Substitutions in a minibinder against the dinitrogenase iron-molybdenum cofactor protein

The starting design is a helical minibinder of 67 residues, modelled against a target listed as dinitrogenase iron-molybdenum cofactor, possibly a single domain of that protein.

Target sequence: MKKVALTSTGSDLNALLDPRFGRCSYFVIVDLETEMVEAFPNEAASAPGGAGIAAAQFIANKDVDTVLSGQFGPNAFQTLNAAEIAIYTGFEGTLHQNLEALKQNKLQRINSATVESHYGMGGGGGRGMGGGGGRGMGGGRWGG

Starting binder sequence: SRQERVAEAILQIFQEGRYYDPEDGIITKEEVERIVEERLEFLESRGKISEELREAFERYLEALRAQ

Backbone model:
């Protein structure tokens, strides 16, 4: 894990994690080796449709290997998975809190979309790798 | 390559008619065309697109525009 993208309500690590992958306010990219932090407004957040695919493309174009958000639609998930980007679900808290939990292996890696009802939620897979961690921080409504 | 695998996934999504995503809303024909064109342009600018993938994109765009 070298570069992590987090979805955010604001432009720095004190902002809250935005649970909406495709319609978040900002993408914040952290290089774990250099500790550089870059923030990018999500220009697709207000699009009528396609925000999830657009977000996944943006992340894939940024040489990111890990993404941390709350909810992923099936189209966004498929696109990120094709890029071989590791997908994690965070919790209600700041980017800093979520990033620290990720570094400590306390967050769940997911292997299927986290969306509504009948969409292809067939593989519970992420729980086998990091499934039990991180749910005691910030309320636990996501990833849990 | 990663960028080609992403392009293949996007094309597959649209070829399967998956224009609605609960998180995304309904993807219009115009948005599909733009997304596909932008991905093809991105790959071409980097010189890393296989002939097969280019042809698949071009065939999809032709079919889409004929609708």
């Amino acid at each position: 894990m070298k570069k992590v993208a987090l979805t955010s309500t604001g432009s720095d690590l004190n902002a809250l994690l935005d649970p909406r992958f495709g319609r978040c306010s900002y993408f914040v990219i952290v290089d774990l080796e250099t500790e550089m932090v870059e923030a990018f407004p999500n220009e697709a957040a207000s699009a009528p449709g396609g925000a999830g695919i657009a977000a996944a493309q943006f992340i894939a174009n940024k040489d990111v290997d890990t993404v941390l958000s709350g909810q992923f639609g099936p189209n966004a998930f498929q696109t990120l998975n094709a890029a071989e980007i590791a997908i994690y679900t965070g919790f209600e808290g700041t980017l800093h809190q979520n990033l620290e939990a990720l570094k400590q292996n306390k967050l769940q890696r997911i292997n299927s979309a986290t969306v509504e009802s009948h969409y292809g939620m067939g593989g519970g897979g992420g729980r086998g790798m990091g499934g039990g961690g991180g749910r005691g921080m910030g309320g636990g409504r996501w990833g849990g | 390559s990663r960028q080609e695998r992403v392009a293949e996934a996007i094309l597959q999504i649209f070829q399967e008619g998956r224009y609605y995503d609960p998180e995304d809303g309904i993807i219009t024909k115009e948005e599909v065309e733009r997304i596909v064109e932008e991905r093809l342009e991105f790959l071409e600018s980097r010189g890393k697109i296989s002939e097969e993938l280019r042809e698949a994109f071009e065939r999809y765009l032709e079919a889409l525009r004929a609708q």

The binder's first helix lays V6, I10, I13 and F14 against target helices bearing I53, N75, T79 and A83. The following loop runs past target G73 and P74, and the second helix reaches from target P48 and G49 to Q57 and N61. All structures are modelled, so every effect on binding is a prediction, not a measurement. Substitutions are always in the binder, and each step is made on, and compared with, the best design so far.

Step 1. R5Y/E31D leaves the modelled interface about as good as before. In the first helix, Y5 still rests on target A82 but gives up arginine's hydrogen bond there and its salt bridge to target E84. In the second, the shorter D31 keeps a hydrogen bond to the target's G49 backbone but leaves P48. The starting design stays.

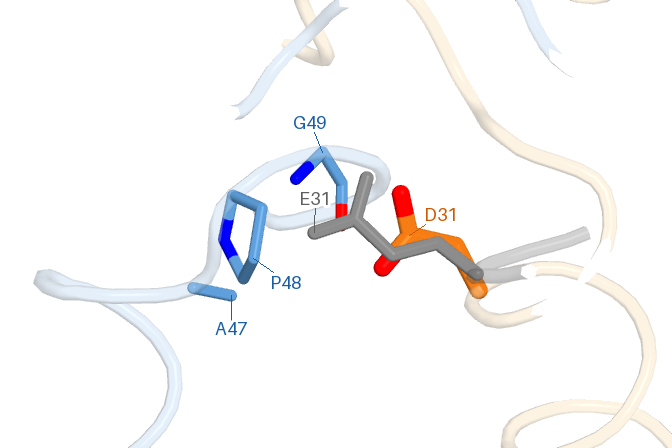
Close-up of E31D beside target A47, P48 and G49, with the old side chain gray, the new one orange and target residues blue. The close-ups each come from a single predicted structure, whose polar contacts are dashed; the text follows the consensus of the predictions, so the two can differ.

Step 2. With D21A/I27F, both in the loop, the modelled interaction gets weaker. A21 touches target P74 but loses aspartate's contact with G73 and hydrogen bond to the N75 backbone, while F27 meets target G50 as isoleucine did. The pose shifts and binder R18 loses its bond to target N75, suggesting a disturbed polar network.

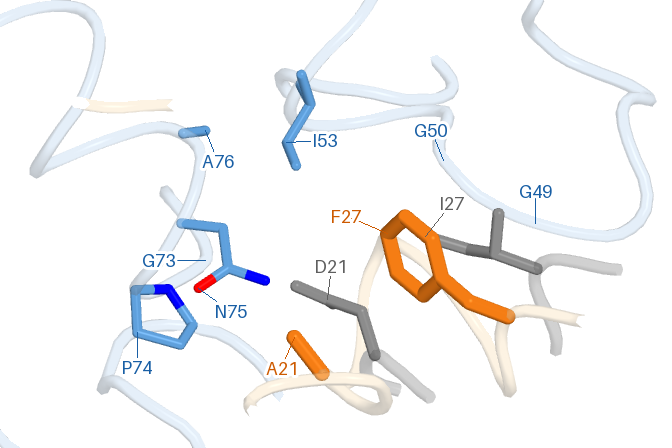
D21A and I27F with target G49, G50, G73, P74 and N75.

Step 3. F14L/R18I/R39K comes out far behind in the prediction. L14, in the first helix, only grazes target I53, which phenylalanine covered. Loop residue I18 loses arginine's hydrogen bonds to target N75 and Q78. K39, in the second helix, bonds to target N61 but no longer to Q57. Any of these losses could contribute.

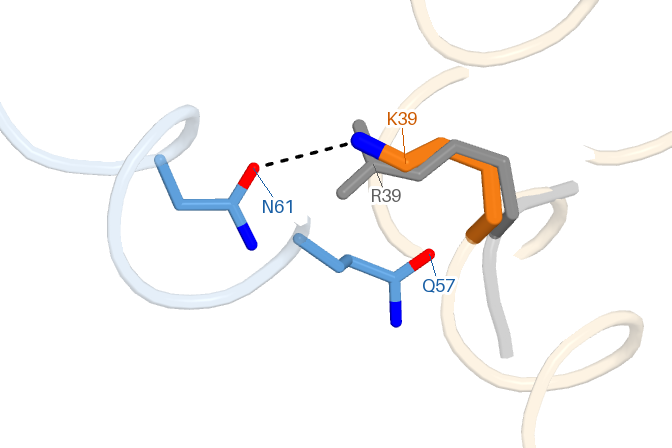
R39K with target Q57 and N61.

Step 4. R5W/I35L/F42A underperforms in silico. W5 lies against target E84 without a salt bridge and leaves A82. In the second helix, position 35 remains marginal, and A42 cannot reach target N61 as phenylalanine did. Since step 1 tolerates losing the salt bridge, the missing ring at 42 is a plausible cause, though untested alone.

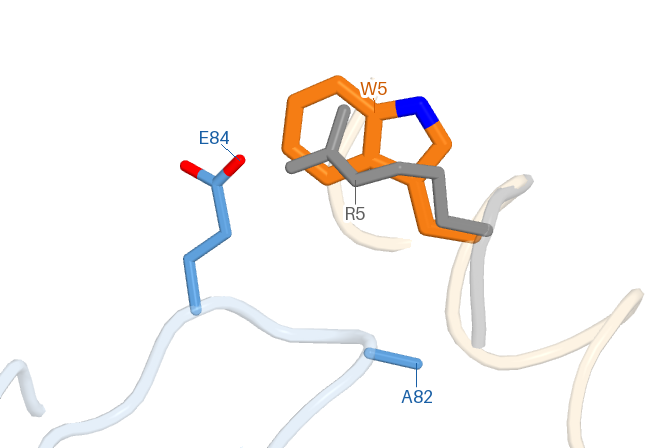
R5W with target A82 and E84, the old binder laid onto the new pose.

Step 5. The modelled interface deteriorates sharply with R2W/E23D. Near the start of the first helix, W2 touches target A60 and A83 but replaces none of arginine's hydrogen bonds to the backbone of target A60, V64 and A83. In the loop, D23 appears too short for glutamate's bonds to the target's F21 and G73 backbone. The pose also shifts.

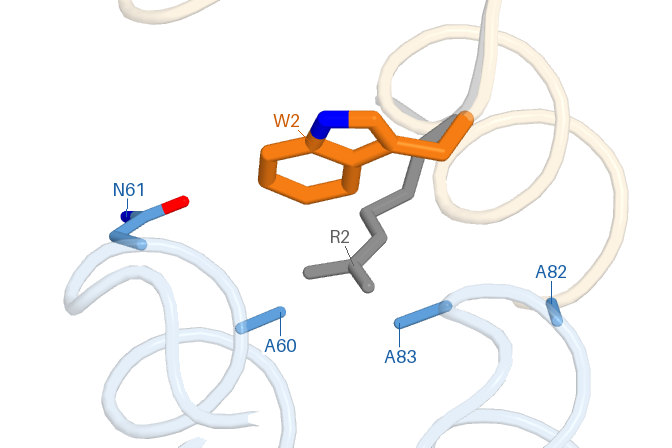
R2W with target A60, N61, A82 and A83, the old binder laid onto the new pose.

Step 6. I10A/I27L is much less likely to bind, by the model. I10 sits mid-helix against target I53, Q57 and T79, whereas alanine merely brushes I53, probably leaving a hydrophobic cavity. L27 loses the loop's contact with target G50, and binder E31 loses its bond to target G49.

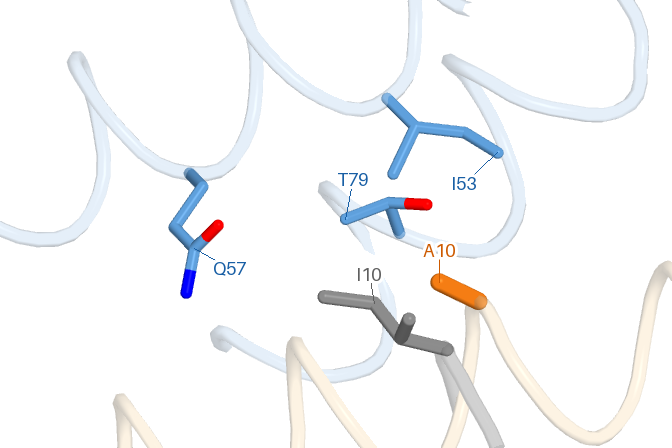
I10A with target I53, Q57 and T79.

Step 7. R5L/Y20E makes no appreciable difference to the prediction. L5 scarcely reaches target A82 and cannot pair with E84, and loop position 20 goes from grazing target N75 to no stable contact. Both positions appear peripheral. The pair is not kept.

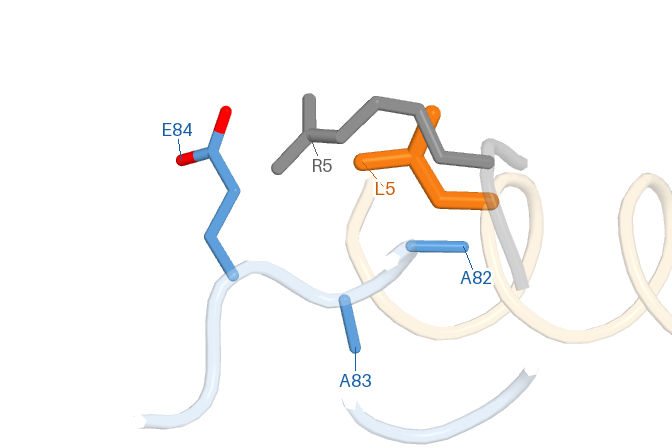
R5L with target A82, A83 and E84.

Step 8. I26V/E31P performs about equally in silico. V26 drops the loop's faint contact with target P48 and G49. P31 rests on target G49 without glutamate's hydrogen bond or P48 contact. Binder I35 gains packing on target G50 and I53 while binder D21 loses its contacts, which may balance out. The starting design remains the best so far.

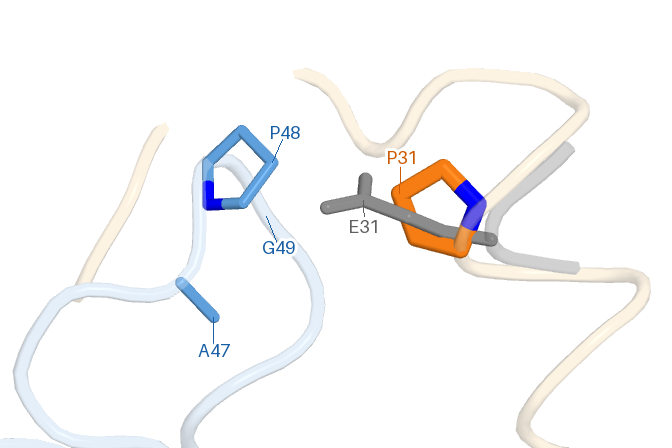
E31P with target A47, P48 and G49.

Step 9. The modelled interface improves with E23V/I27T/E31D. V23 trades glutamate's hydrogen bonds for nonpolar contact with target G73 and V115. T27 lies on target G49 and G50 and bonds to the G50 backbone; a small polar side chain plausibly suits glycines, whose backbone is exposed. D31 retains glutamate's contacts, and binder I35 settles on target G50 and I53. Credit cannot be divided, and all three substitutions carry forward.

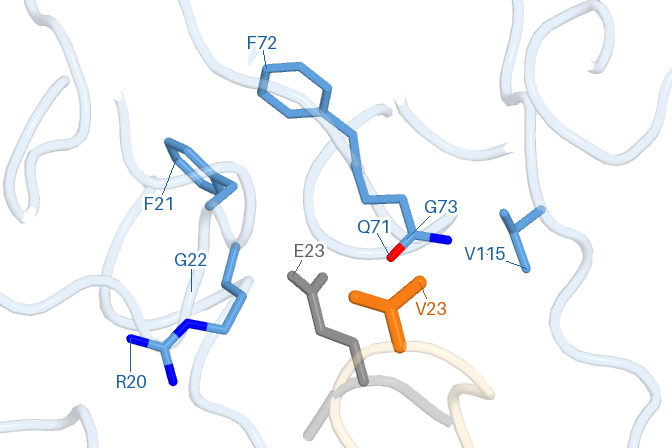
E23V with target F21, G22, Q71, F72, G73 and V115.

Step 10. I26P/F57L comes out ahead in the prediction and is kept. P26 only skims target P48, G49 and G50, and position 57, in the third helix, has no lasting target contact before or after. Binder V23 gains target Q71, but T27 loses its hydrogen bond. The contacts do not explain the gain, although proline may stiffen the loop.

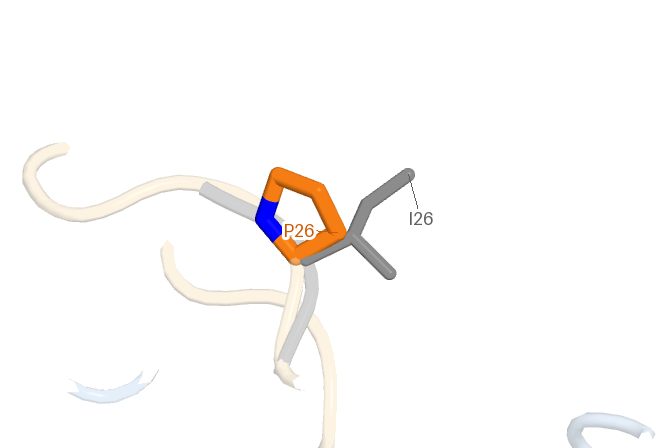
I26P, the old binder laid onto the new pose, with no target residue close enough to draw.

Step 11. With I13L/V32M, the modelled interaction gets much weaker. In the first helix, L13 keeps target N75 and Q78 but loses I53, which isoleucine reaches in the best design so far. In the second, M32 loses valine's contact with target W142. Both remain hydrophobic, so shape probably matters at one or both sites.

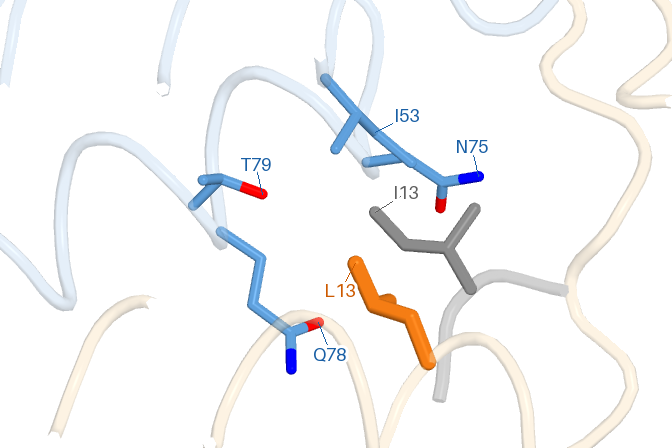
I13L with target I53, N75, Q78 and T79.

Step 12. D31E/F42W is less likely to bind, by the model. E31 still lies on target P48 and G49 but loses the bond to the G49 backbone, perhaps because the longer side chain fits the revised loop poorly. W42 meets target N61 just as phenylalanine does, so its bulk adds no new partner.

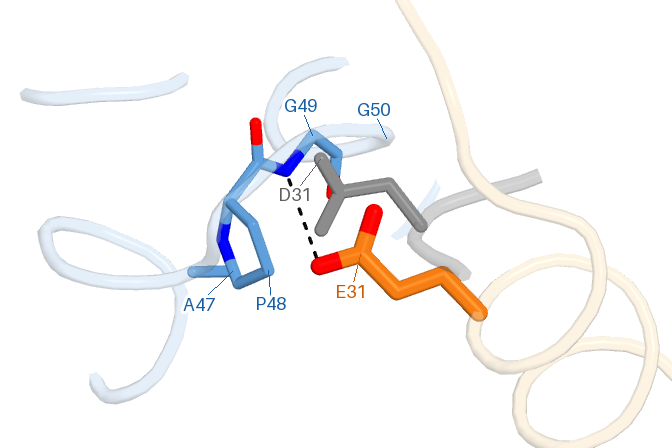
D31E with target A47, P48, G49 and G50.

Step 13. T28F/V36L outperforms in silico and becomes the best design so far. At the end of the loop, threonine only grazed target W142, whereas F28 spreads over target P48, G49 and G131. A flat ring suits proline and glycine surfaces, making it the likelier contributor, since position 36 in the second helix makes no stable target contact either way. The pose shifts, and binder E30 also reaches target P48.

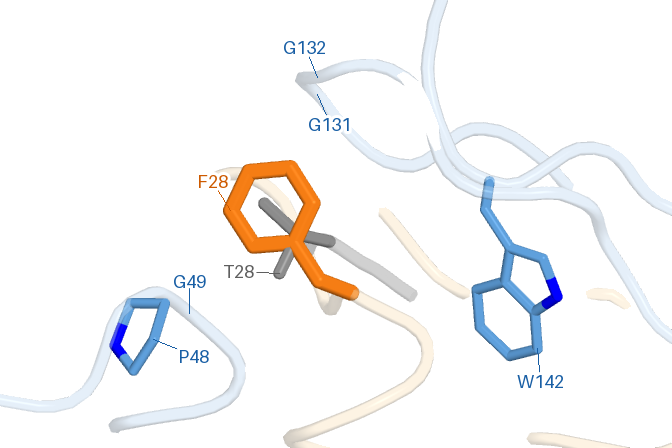
T28F with target P48, G49, G131, G132 and W142.

Step 14. K29E/V32S falls far behind in the prediction. Both sit in the second helix: E29 loses lysine's faint contact with target W142, and the small, polar S32 loses valine's packing on it. The pose shifts, and binder E30 and D31 leave target P48. Together with step 11, this suggests that valine at 32 matters, though neither step isolates it.

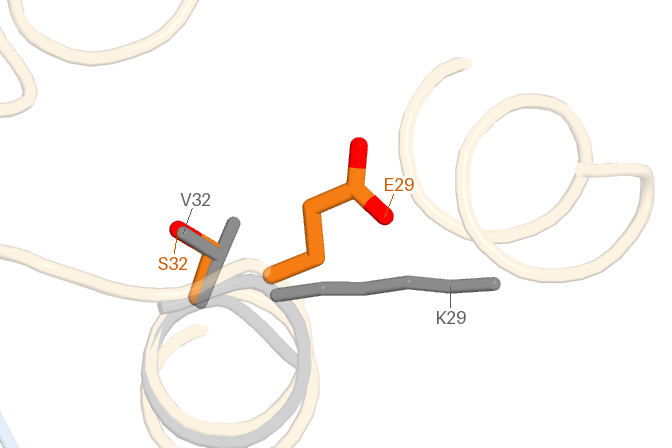
K29E and V32S, the old binder laid onto the new pose, with no target residue close enough to draw.

Step 15. R5M/E16L leaves predicted binding essentially level and is not kept. M5 gives up the salt bridge to target E84 and just brushes A82, while position 16, also in the first helix, stays off the target. The pose shifts, with binder Q12 bonding to target Q78 and F28 leaving target G49. The salt bridge again looks dispensable.

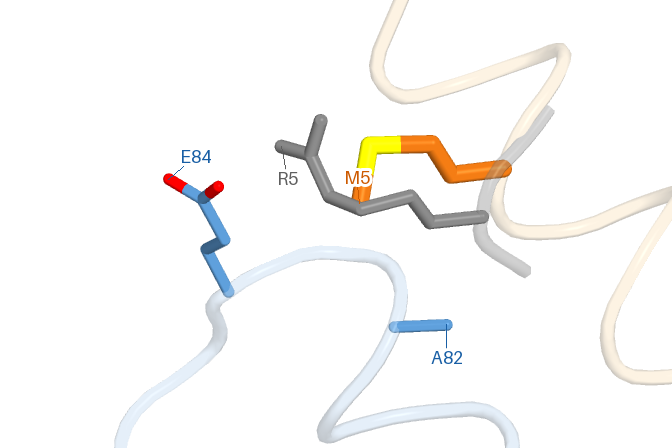
R5M with target A82 and E84.

Step 16. The modelled interface deteriorates with Q12R/Y19F/D31E. R12, in the first helix, stays as marginal to target Q78 as glutamine was. Loop residue F19 loses tyrosine's contacts with target G128 and W142, hinting that the hydroxyl helps position the ring. E31 again loses the bond to target G49, and the pose shifts.

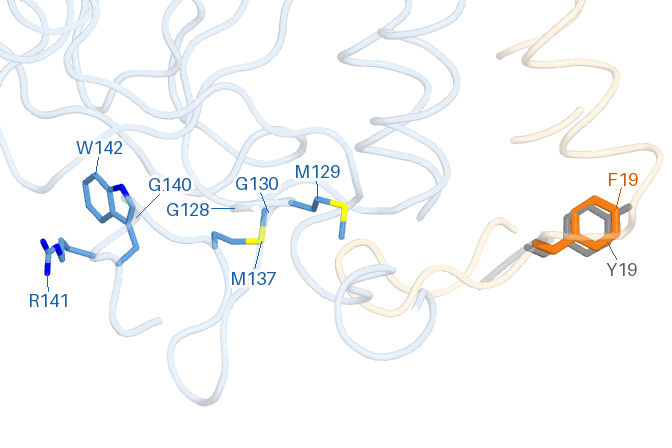
Y19F with target G128, M129, G140, R141 and W142.

The best design overall is that of step 13, carrying E23V/I26P/T27 in place of the original loop residues together with the other retained substitutions; in full, it is E23V/I26P/I27T/T28F/E31D/V36L/F57L. It comes out far ahead of the start in the prediction, with a confidently modelled interface.

Final binder sequence: SRQERVAEAILQIFQEGRYYDPVDGPTFKEDVERILEERLEFLESRGKISEELREALERYLEALRAQ

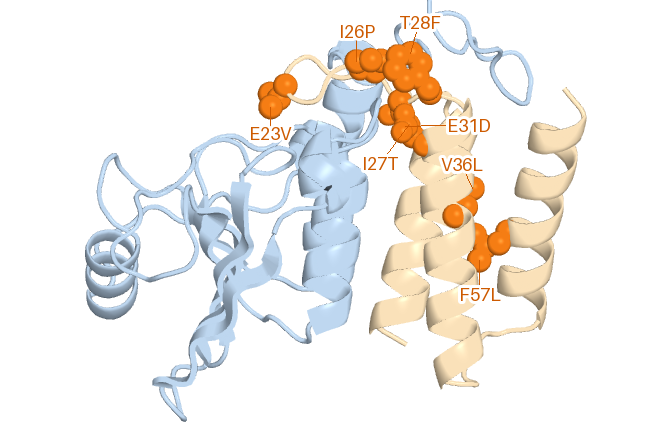
The whole final complex, with the target pale blue, the binder pale orange and side chains that differ from the start as orange spheres.

The predictions favor a hydrophobic center of binder I10, I13 and F14 around target I53, with I10 also covering T79. Around it they favor long hydrogen-bonding side chains: binder R2 at the target's A83 backbone, R18 at target N75 and Q78, and R39 at target Q57 and N61. Along the target's glycine-rich loops, they favor compact binder residues (V23, P26, T27 and D31) and a flat ring at 28 over target P48 and G49. Binder Y19 and V32 against target W142, D21 beside target P74 and F42 against target N61 appear worth keeping, while position 5 tolerates several side chains.

By the model, the changes to avoid are shrinking or reshaping the hydrophobic center, replacing the arginines at 2, 18 and 39, placing larger hydrophobic residues at 27, replacing V32, and returning to glutamate at 31 once the loop is revised. Because substitutions always come in groups, these preferences for single positions remain inferences.